# A nanobody against a YdhG-like domain

An asparagine, able both to donate and to accept hydrogen bonds, stands beside an alanine-rich helical face on our target, a YdhG-like domain-containing protein.

Target sequence: MFTKKGDAAVLAKLRAMPAPYDGIGERLHAIIRENAPGLEPVVRWGLPFYVGGGEDVCYIKPGDTYVAFGFGETVNPAFEEGASMHPIVWNVTALDAETEARIAALVAKAVA

Starting nanobody: EVQLVESGGGLVQAGGSLRLSCVASGIDIGDDALAWYRQPPGNERDWVATIVRTTTYYADSVKGRFTVSRDNAKNTLYLQMNSLEPEDTATYYCWDYDDQIWGQGTLVTVSS

Modelled complex:
């Protein structure tokens, strides 16, 4: 169908974004691969997903003015028990080293 | 009670070294993503370094001089600080991303 597997398929989608979002997308992919190596990278309906245990753990939504990065409903590492609102998606407009470290921490928690 | 307690701060001359420790109690920091932050006098808290499993991330200002590490058997996070500069003067805090807990801080003063 329209599902392609592997790093090359995901990177092709991410590299199609205009600068600087192509670089942000590639770096997000690298962070996810390094911190959650057991997830399978796939492209479904034009979107990079990272799949484990039959579940979409996280995804990257390419864009022109930001890159959206989010987690699946059942594996949200930012879930705070008792809160009335929970973040599930971040619009990434720049990727400094502190933001990379935070994303790495969230990805690792999601697969723990 | 869950606590993170930093130690190892003190007065050191520029060019010197210190090793900070952050000991967790009431929790097992096992696979948690952990960080060091610092707050210079009269300033906001700045990110220093993060460890996610075995992957480390550093602020540009400390890269090559500071090393973050962990010893899970001792439930402890470390920061080795070398080639210290007066600009490194701050209260240093540990942070646990997974449990979202701050330590109480340890003061490092670097004299010229």
């Amino acid at each position: 169908m329209f599902t392609k597997k592997g790093d090359a398929a995901v990177l092709a989608k991410l590299r199609a974004m205009p600068a600087p979002y192509d670089g942000i997308g590639e770096r997000l992919h690298a962070i996810i691969r390094e911190n959650a190596p057991g997830l399978e990278p796939v492209v479904r309906w034009g979107l990079p997903f990272y799949v484990g245990g039959g579940e979409d753990v996280c995804y990257i939504k390419p864009g022109d003015t930001y890159v959206a990065f989010g987690f699946g409903e059942t594996v949200n590492p930012a879930f705070e028990e008792g809160a009335s609102m929970h973040p599930i998606v971040w619009n990434v407009t720049a990727l400094d080293a502190e933001t990379e470290a935070r994303i790495a921490a969230l990805v690792a928690k999601a697969v723990a | 009670e869950v606590q993170l307690v930093e130690s190892g701060g003190g007065l050191v001359q520029a060019g010197g070294s210190l090793r900070l420790s952050c000991v967790a109690s009431g929790i097992d920091i096992g696979d948690d993503a952990l960080a060091w932050y610092r707050q210079p006098p009269g300033n906001e808290r700045d990110w220093v370094a993060t460890i996610v499993r075995t992957t480390t991330y550093y602020a540009d200002s400390v890269k090559g001089r500071f090393t973050v590490s962990r010893d899970n058997a001792k439930n402890t996070l470390y920061l080795q600080m070398n080639s210290l500069e007066p600009e490194d003067t701050a209260t240093y805090y540990c942070w646990d991303y997974d449990d979202q807990i701050w330590g109480q801080g340890t003061l490092v003063t670097v004299s010229s």

Numbering is sequential along each chain, with no antibody scheme. The structures, and every gain, loss or tie, are computed rather than measured.

Initially, binder A33, W47, T50, V52, Y57 and Y97 cover target alanines A97, A101, A104 and A105. Binder Y57 hydrogen-bonds to that asparagine, N35, while binder Y37, T55 and D98 bond to target E98, E34 and K109, respectively.

## Mutant 1

Carrying R to N at position 53, the binder matches the starting design in predicted affinity. This CDR2 arginine only grazes target N35, A108 and V111, and asparagine still brushes A108, so little seems lost. The starting design remains the current lead.

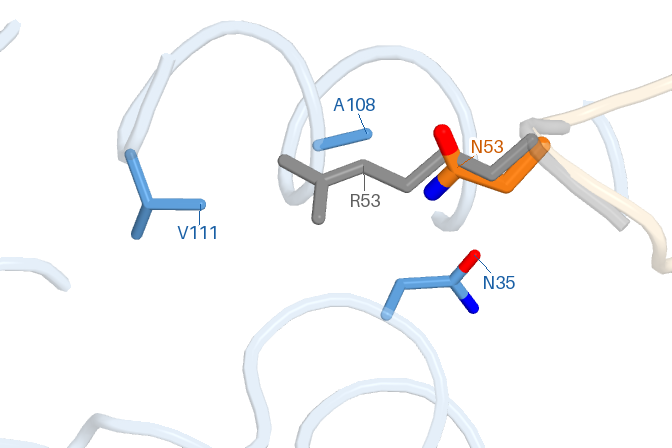
R to N at position 53, with the old side chain gray, the new one orange and target N35, A108 and V111 blue. Only one of the repeated predictions is pictured each time, with dashes for its possible hydrogen bonds; some don't hold up in repeat predictions, and the text doesn't count them.

## Mutant 2

If we mutate Y to H at position 57, predicted binding is far worse. The CDR2 tyrosine bonds to target N35 while lying against A101 and A104. The mutant cannot be placed reliably, but histidine may be too short to do both jobs.

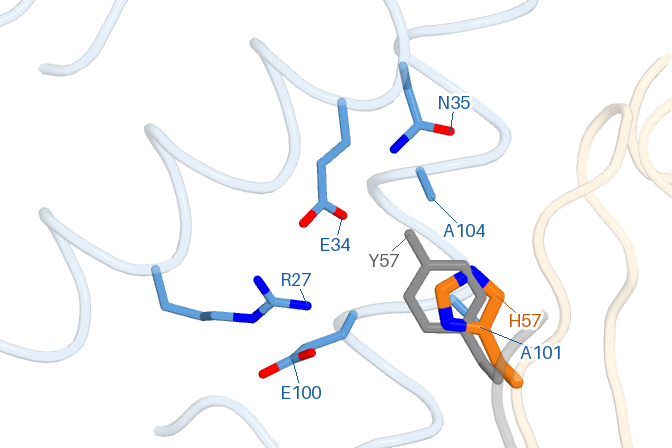
Y to H at position 57, near target N35, A101 and A104.

## Mutant 3

With D to T at position 99, the binder is expected to hold the target more tightly. Neither residue at this CDR3 position touches the target consistently, and binder D98 loses its backbone hydrogen bond to target K109, so the contacts do not explain the gain. This becomes the current lead.

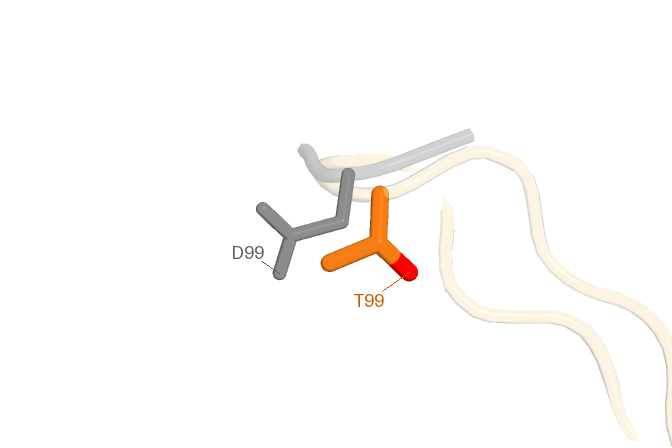
D to T at position 99, with no target residue close enough to draw.

## Mutant 4

The mutant with V to Y at position 52 is predicted to associate far less readily than the current lead. Valine, in CDR2, rests on target A104 and A105. No dependable pose emerges with tyrosine, whose ring probably lacks room against the helix.

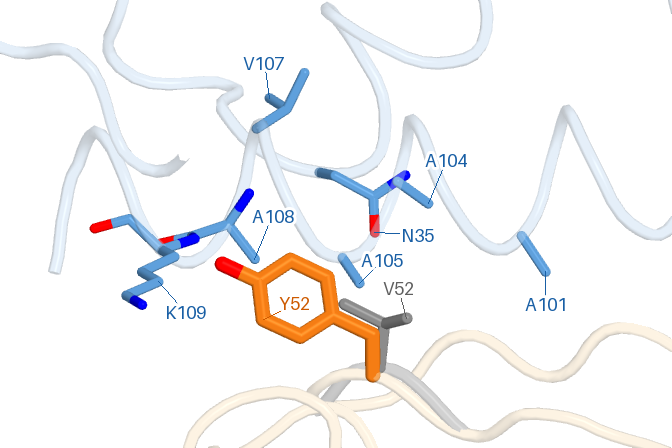
V to Y at position 52, laid onto the earlier pose, near target A104 and A105.

## Mutant 5

Carrying Y to G at position 58, the binder roughly equals the current lead in modelled strength. Either residue only skims target A97, suggesting that this CDR2 ring adds little to the interface. The mutation is not kept.

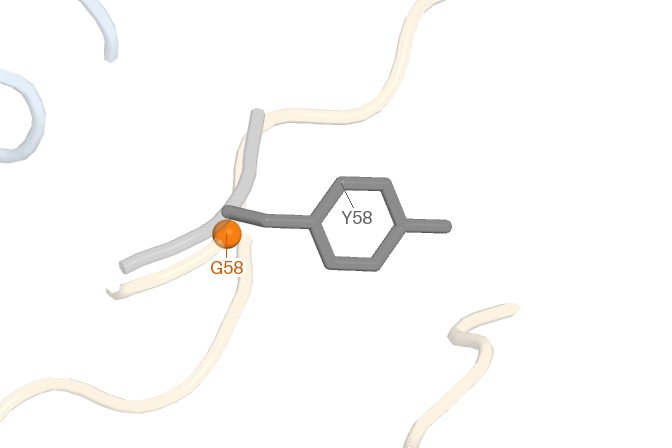
Y to G at position 58, with no target residue close enough to draw.

## Mutant 6

If we change T to I at position 50, computed binding is much worse. Both side chains sit against target A101, but elsewhere binder Y37 loses its hydrogen bond to target E98, and binder Y57 trades packing on target E100 for a bond to E34. The bulkier CDR2 residue may shift how the nanobody sits.

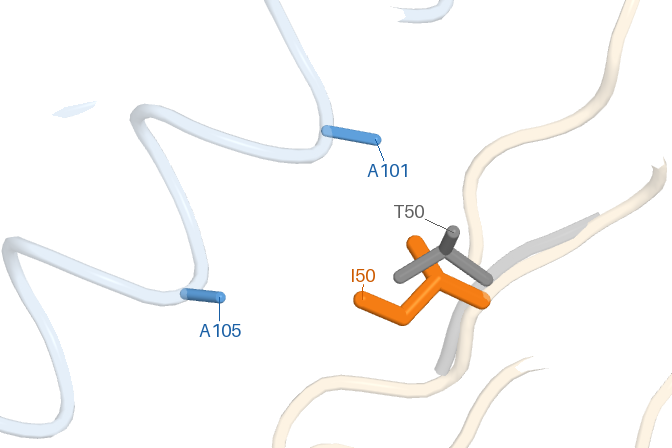
T to I at position 50, with target A101 and A105.

## Mutant 7

With Y to D at position 58, the binder is expected to bind about as before. Aspartate, like tyrosine and glycine, merely brushes target A97, consistent with a tolerant, peripheral position. The current lead keeps its tyrosine.

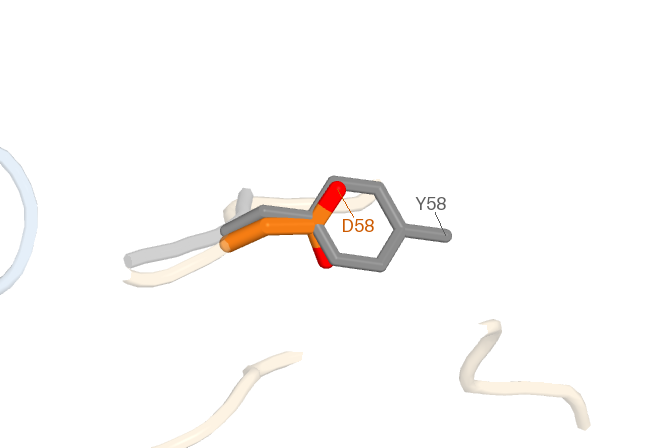
Y to D at position 58, with no target residue in drawing range.

## Mutant 8

The mutant with T to N at position 55 is predicted to associate more readily. In the current lead, this CDR2 threonine simply leans on target E34, whereas asparagine hydrogen-bonds to the E34 backbone and to target N35. Its longer reach and amide group plausibly suit this polar edge. The mutant, which retains T99, becomes the current lead.

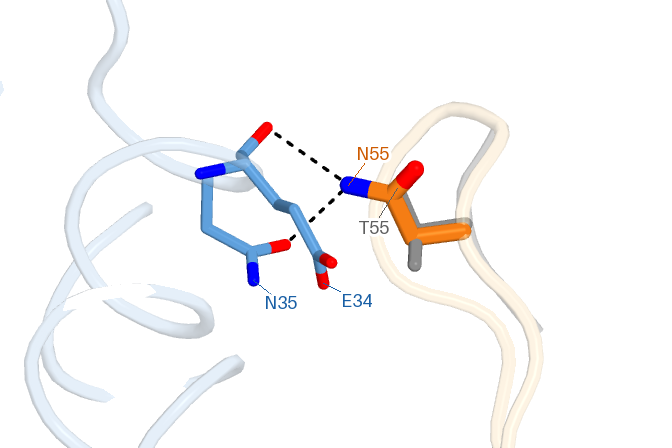
T to N at position 55, with target E34 and N35.

## Mutant 9

Carrying T to I at position 50, now alongside N55, the binder forms a far weaker predicted interaction. Packing against target A101 persists, so the contacts leave the drop unexplained. Extra bulk or the missing hydroxyl could be responsible.

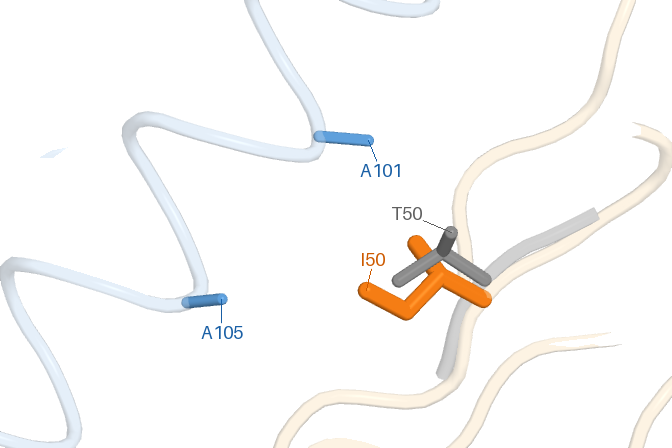
T to I at position 50, beside target A101 and A105.

## Mutant 10

If we mutate D to E at position 98, the binder is predicted to bind about equally well. The CDR3 aspartate hardly reaches target K109, while the longer glutamate packs against it and forms a salt bridge. Desolvation and lost flexibility may offset that attraction. The mutation is not carried forward.

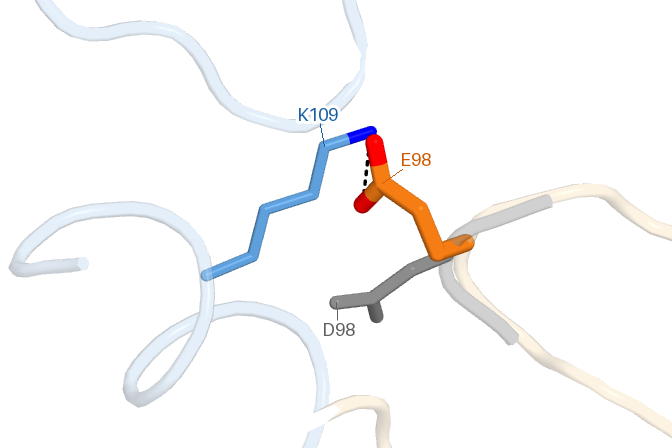
D to E at position 98, with target K109.

## Mutant 11

With Y to G at position 57, the binder is expected to hold far less tightly. Glycine removes the hydroxyl that can bond to target N35 and the ring covering E100, A101 and A104. That loss is the likely cause, although the mutant's pose is uncertain.

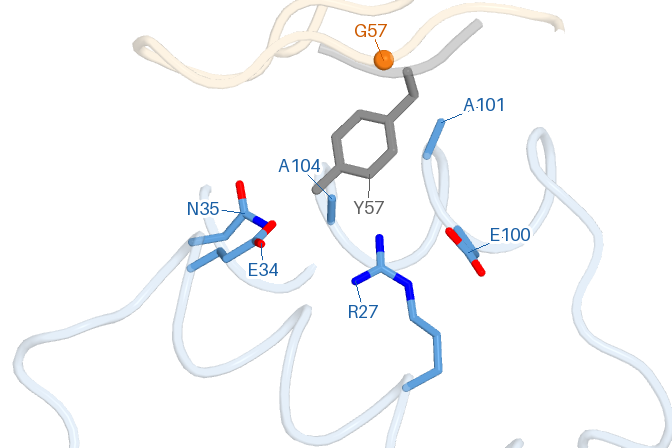
Y to G at position 57, near target N35, E100, A101 and A104.

## Mutant 12

The mutant with V to A at position 52 is computed to associate much less readily. Alanine still meets target A104 but no longer reaches A105. The target's methyl groups cannot extend to fill a gap, so trimming valine probably leaves the surfaces loosely packed.

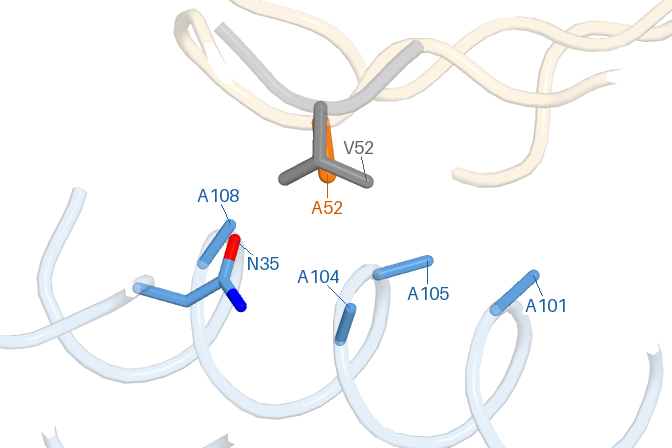
V to A at position 52, near target A104 and A105.

## Mutant 13

Carrying N to G at position 55, the binder has a much weaker modelled interaction. Glycine makes no lasting contact, giving up the bonds to target N35 and the E34 backbone. Binder T54 picks up a bond to target N35, and binder D98 regains its backbone bond to target K109, but these apparently cannot replace the amide.

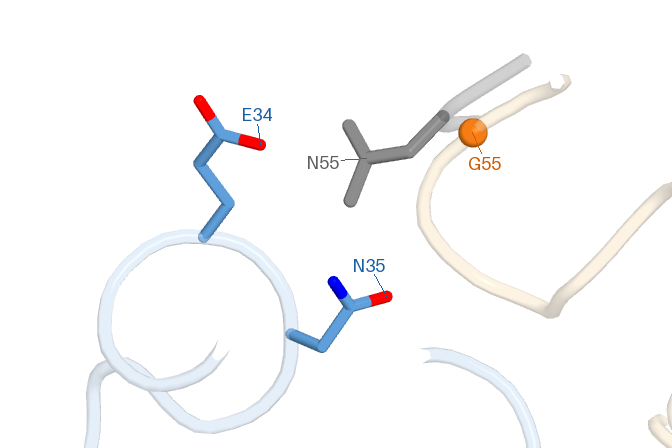
N to G at position 55, with target E34 and N35.

## Mutant 14

If we change Y to K at position 57, predicted binding is far worse. Lysine might seem to suit nearby target E34 and E100, yet no reliable pose results. A flexible, charged chain is presumably a poor substitute for a side chain that covers alanines and bonds to target N35.

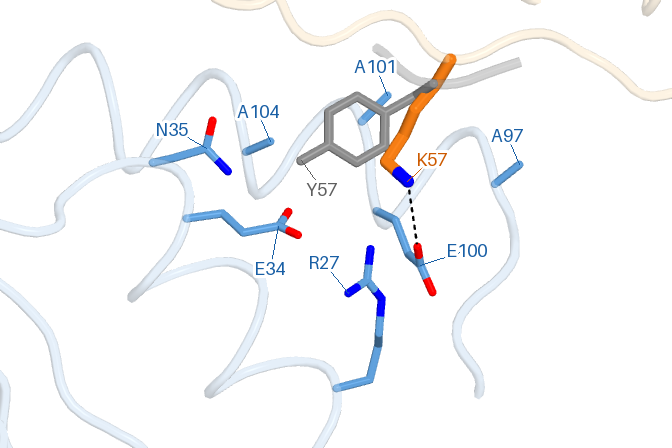
Y to K at position 57, near target E34, N35, E100 and A104.

## Mutant 15

With Y to D at position 57, expected affinity falls steeply. The mutant's contacts cannot be assigned with confidence. Aspartate lacks tyrosine's broad surface for target A101 and A104, probably falls short of N35, and may be repelled by the target's neighbouring glutamates.

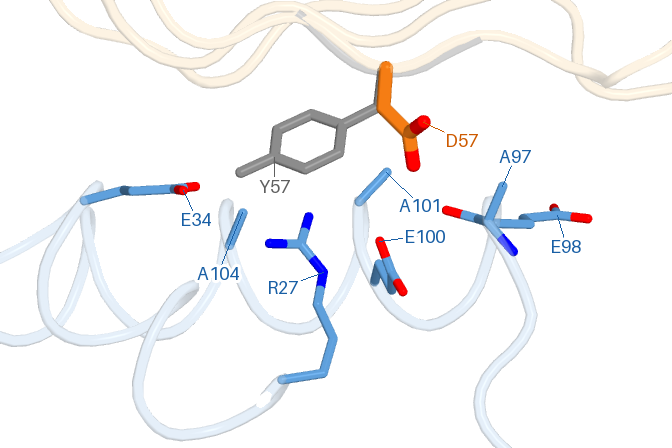
Y to D at position 57, laid onto the earlier pose, near target E34, E100, A101 and A104.

## Mutant 16

The mutant with V to Y at position 52, this time with N55 present, is predicted to associate far less readily. Valine's packing on target A104 and A105 again gives way to an uncertain pose, suggesting that the ring remains too large.

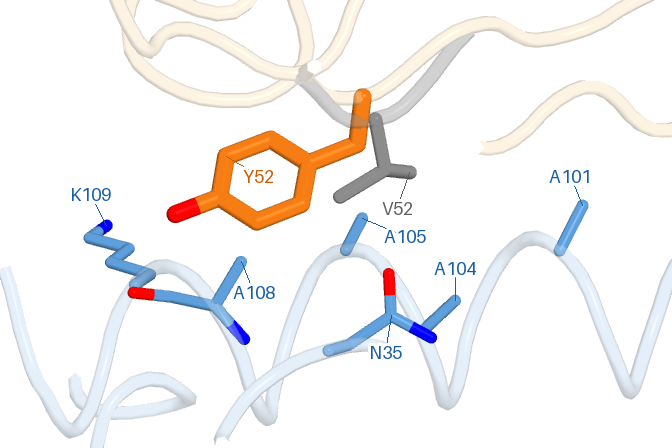
V to Y at position 52, laid onto the earlier pose, near target A104, A105 and A108.

## Mutant 17

Carrying Y to G at position 97, the binder forms a weaker predicted interaction. The CDR3 tyrosine lies against target A105, while glycine has no persistent contact. This packing seems useful, though losing it costs less than losing the ring of binder Y57.

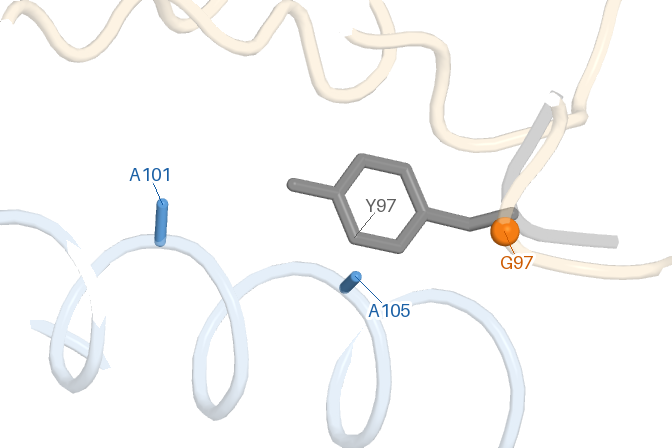
Y to G at position 97, with target A101 and A105.

## Mutant 18

If we mutate V to L at position 52, computed binding is much worse. Leucine keeps target A104 but exchanges A105 for A108. Binder D98 recovers its backbone bond to target K109, but binder N55 loses its bonds to target E34 and N35, and binder Y57 also releases N35. One extra carbon may be enough to displace CDR2.

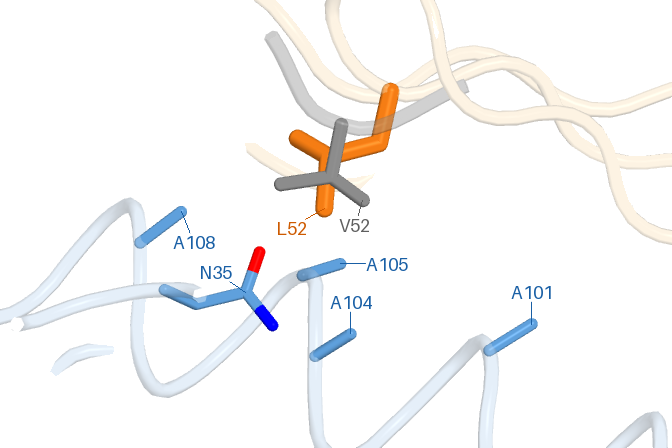
V to L at position 52, near target N35, A104, A105 and A108.

## The final design and what the target wants

The best design is mutant 8, combining D to T at position 99 with T to N at position 55. It is predicted to bind far better than the start, through an interface modelled with moderate confidence.

Final sequence: EVQLVESGGGLVQAGGSLRLSCVASGIDIGDDALAWYRQPPGNERDWVATIVRTNTYYADSVKGRFTVSRDNAKNTLYLQMNSLEPEDTATYYCWDYDTQIWGQGTLVTVSS

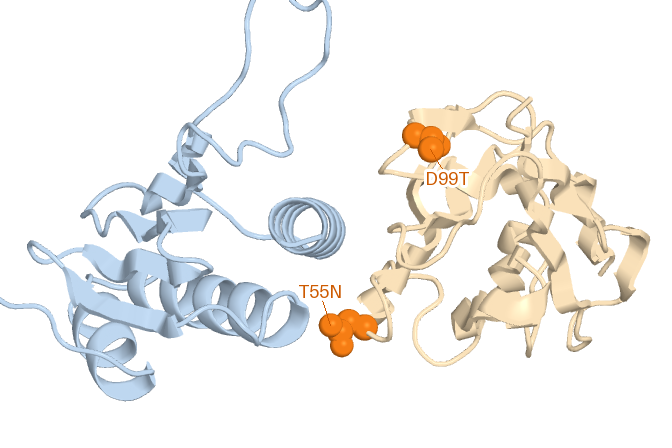
The final complex, target pale blue and binder pale orange, with the mutated side chains N55 and T99 as orange spheres.

The predictions favor a close fit over the target's alanines, bordered by hydrogen bonds around its N35. CDR2 carries most of this, with a small threonine at 50, a compact, branched valine at 52, an asparagine amide at 55, and a tyrosine at 57 that both packs and bonds. Binder Y97 adds useful cover on target A105. Binder A33 and W47 also lie against the helix, though neither is tested.

Binder position 58 appears tolerant, as does 53 in the starting design, although R53 bonds to the target's N35 backbone in the final model. Threonine is favored over aspartate at 99 for reasons unclear, and a salt bridge from 98 brings no evident gain. The predictions argue against isoleucine at 50, enlarging or shrinking 52, stripping the side chain from 55 or 97, and exchanging the tyrosine at 57 for a smaller or charged residue.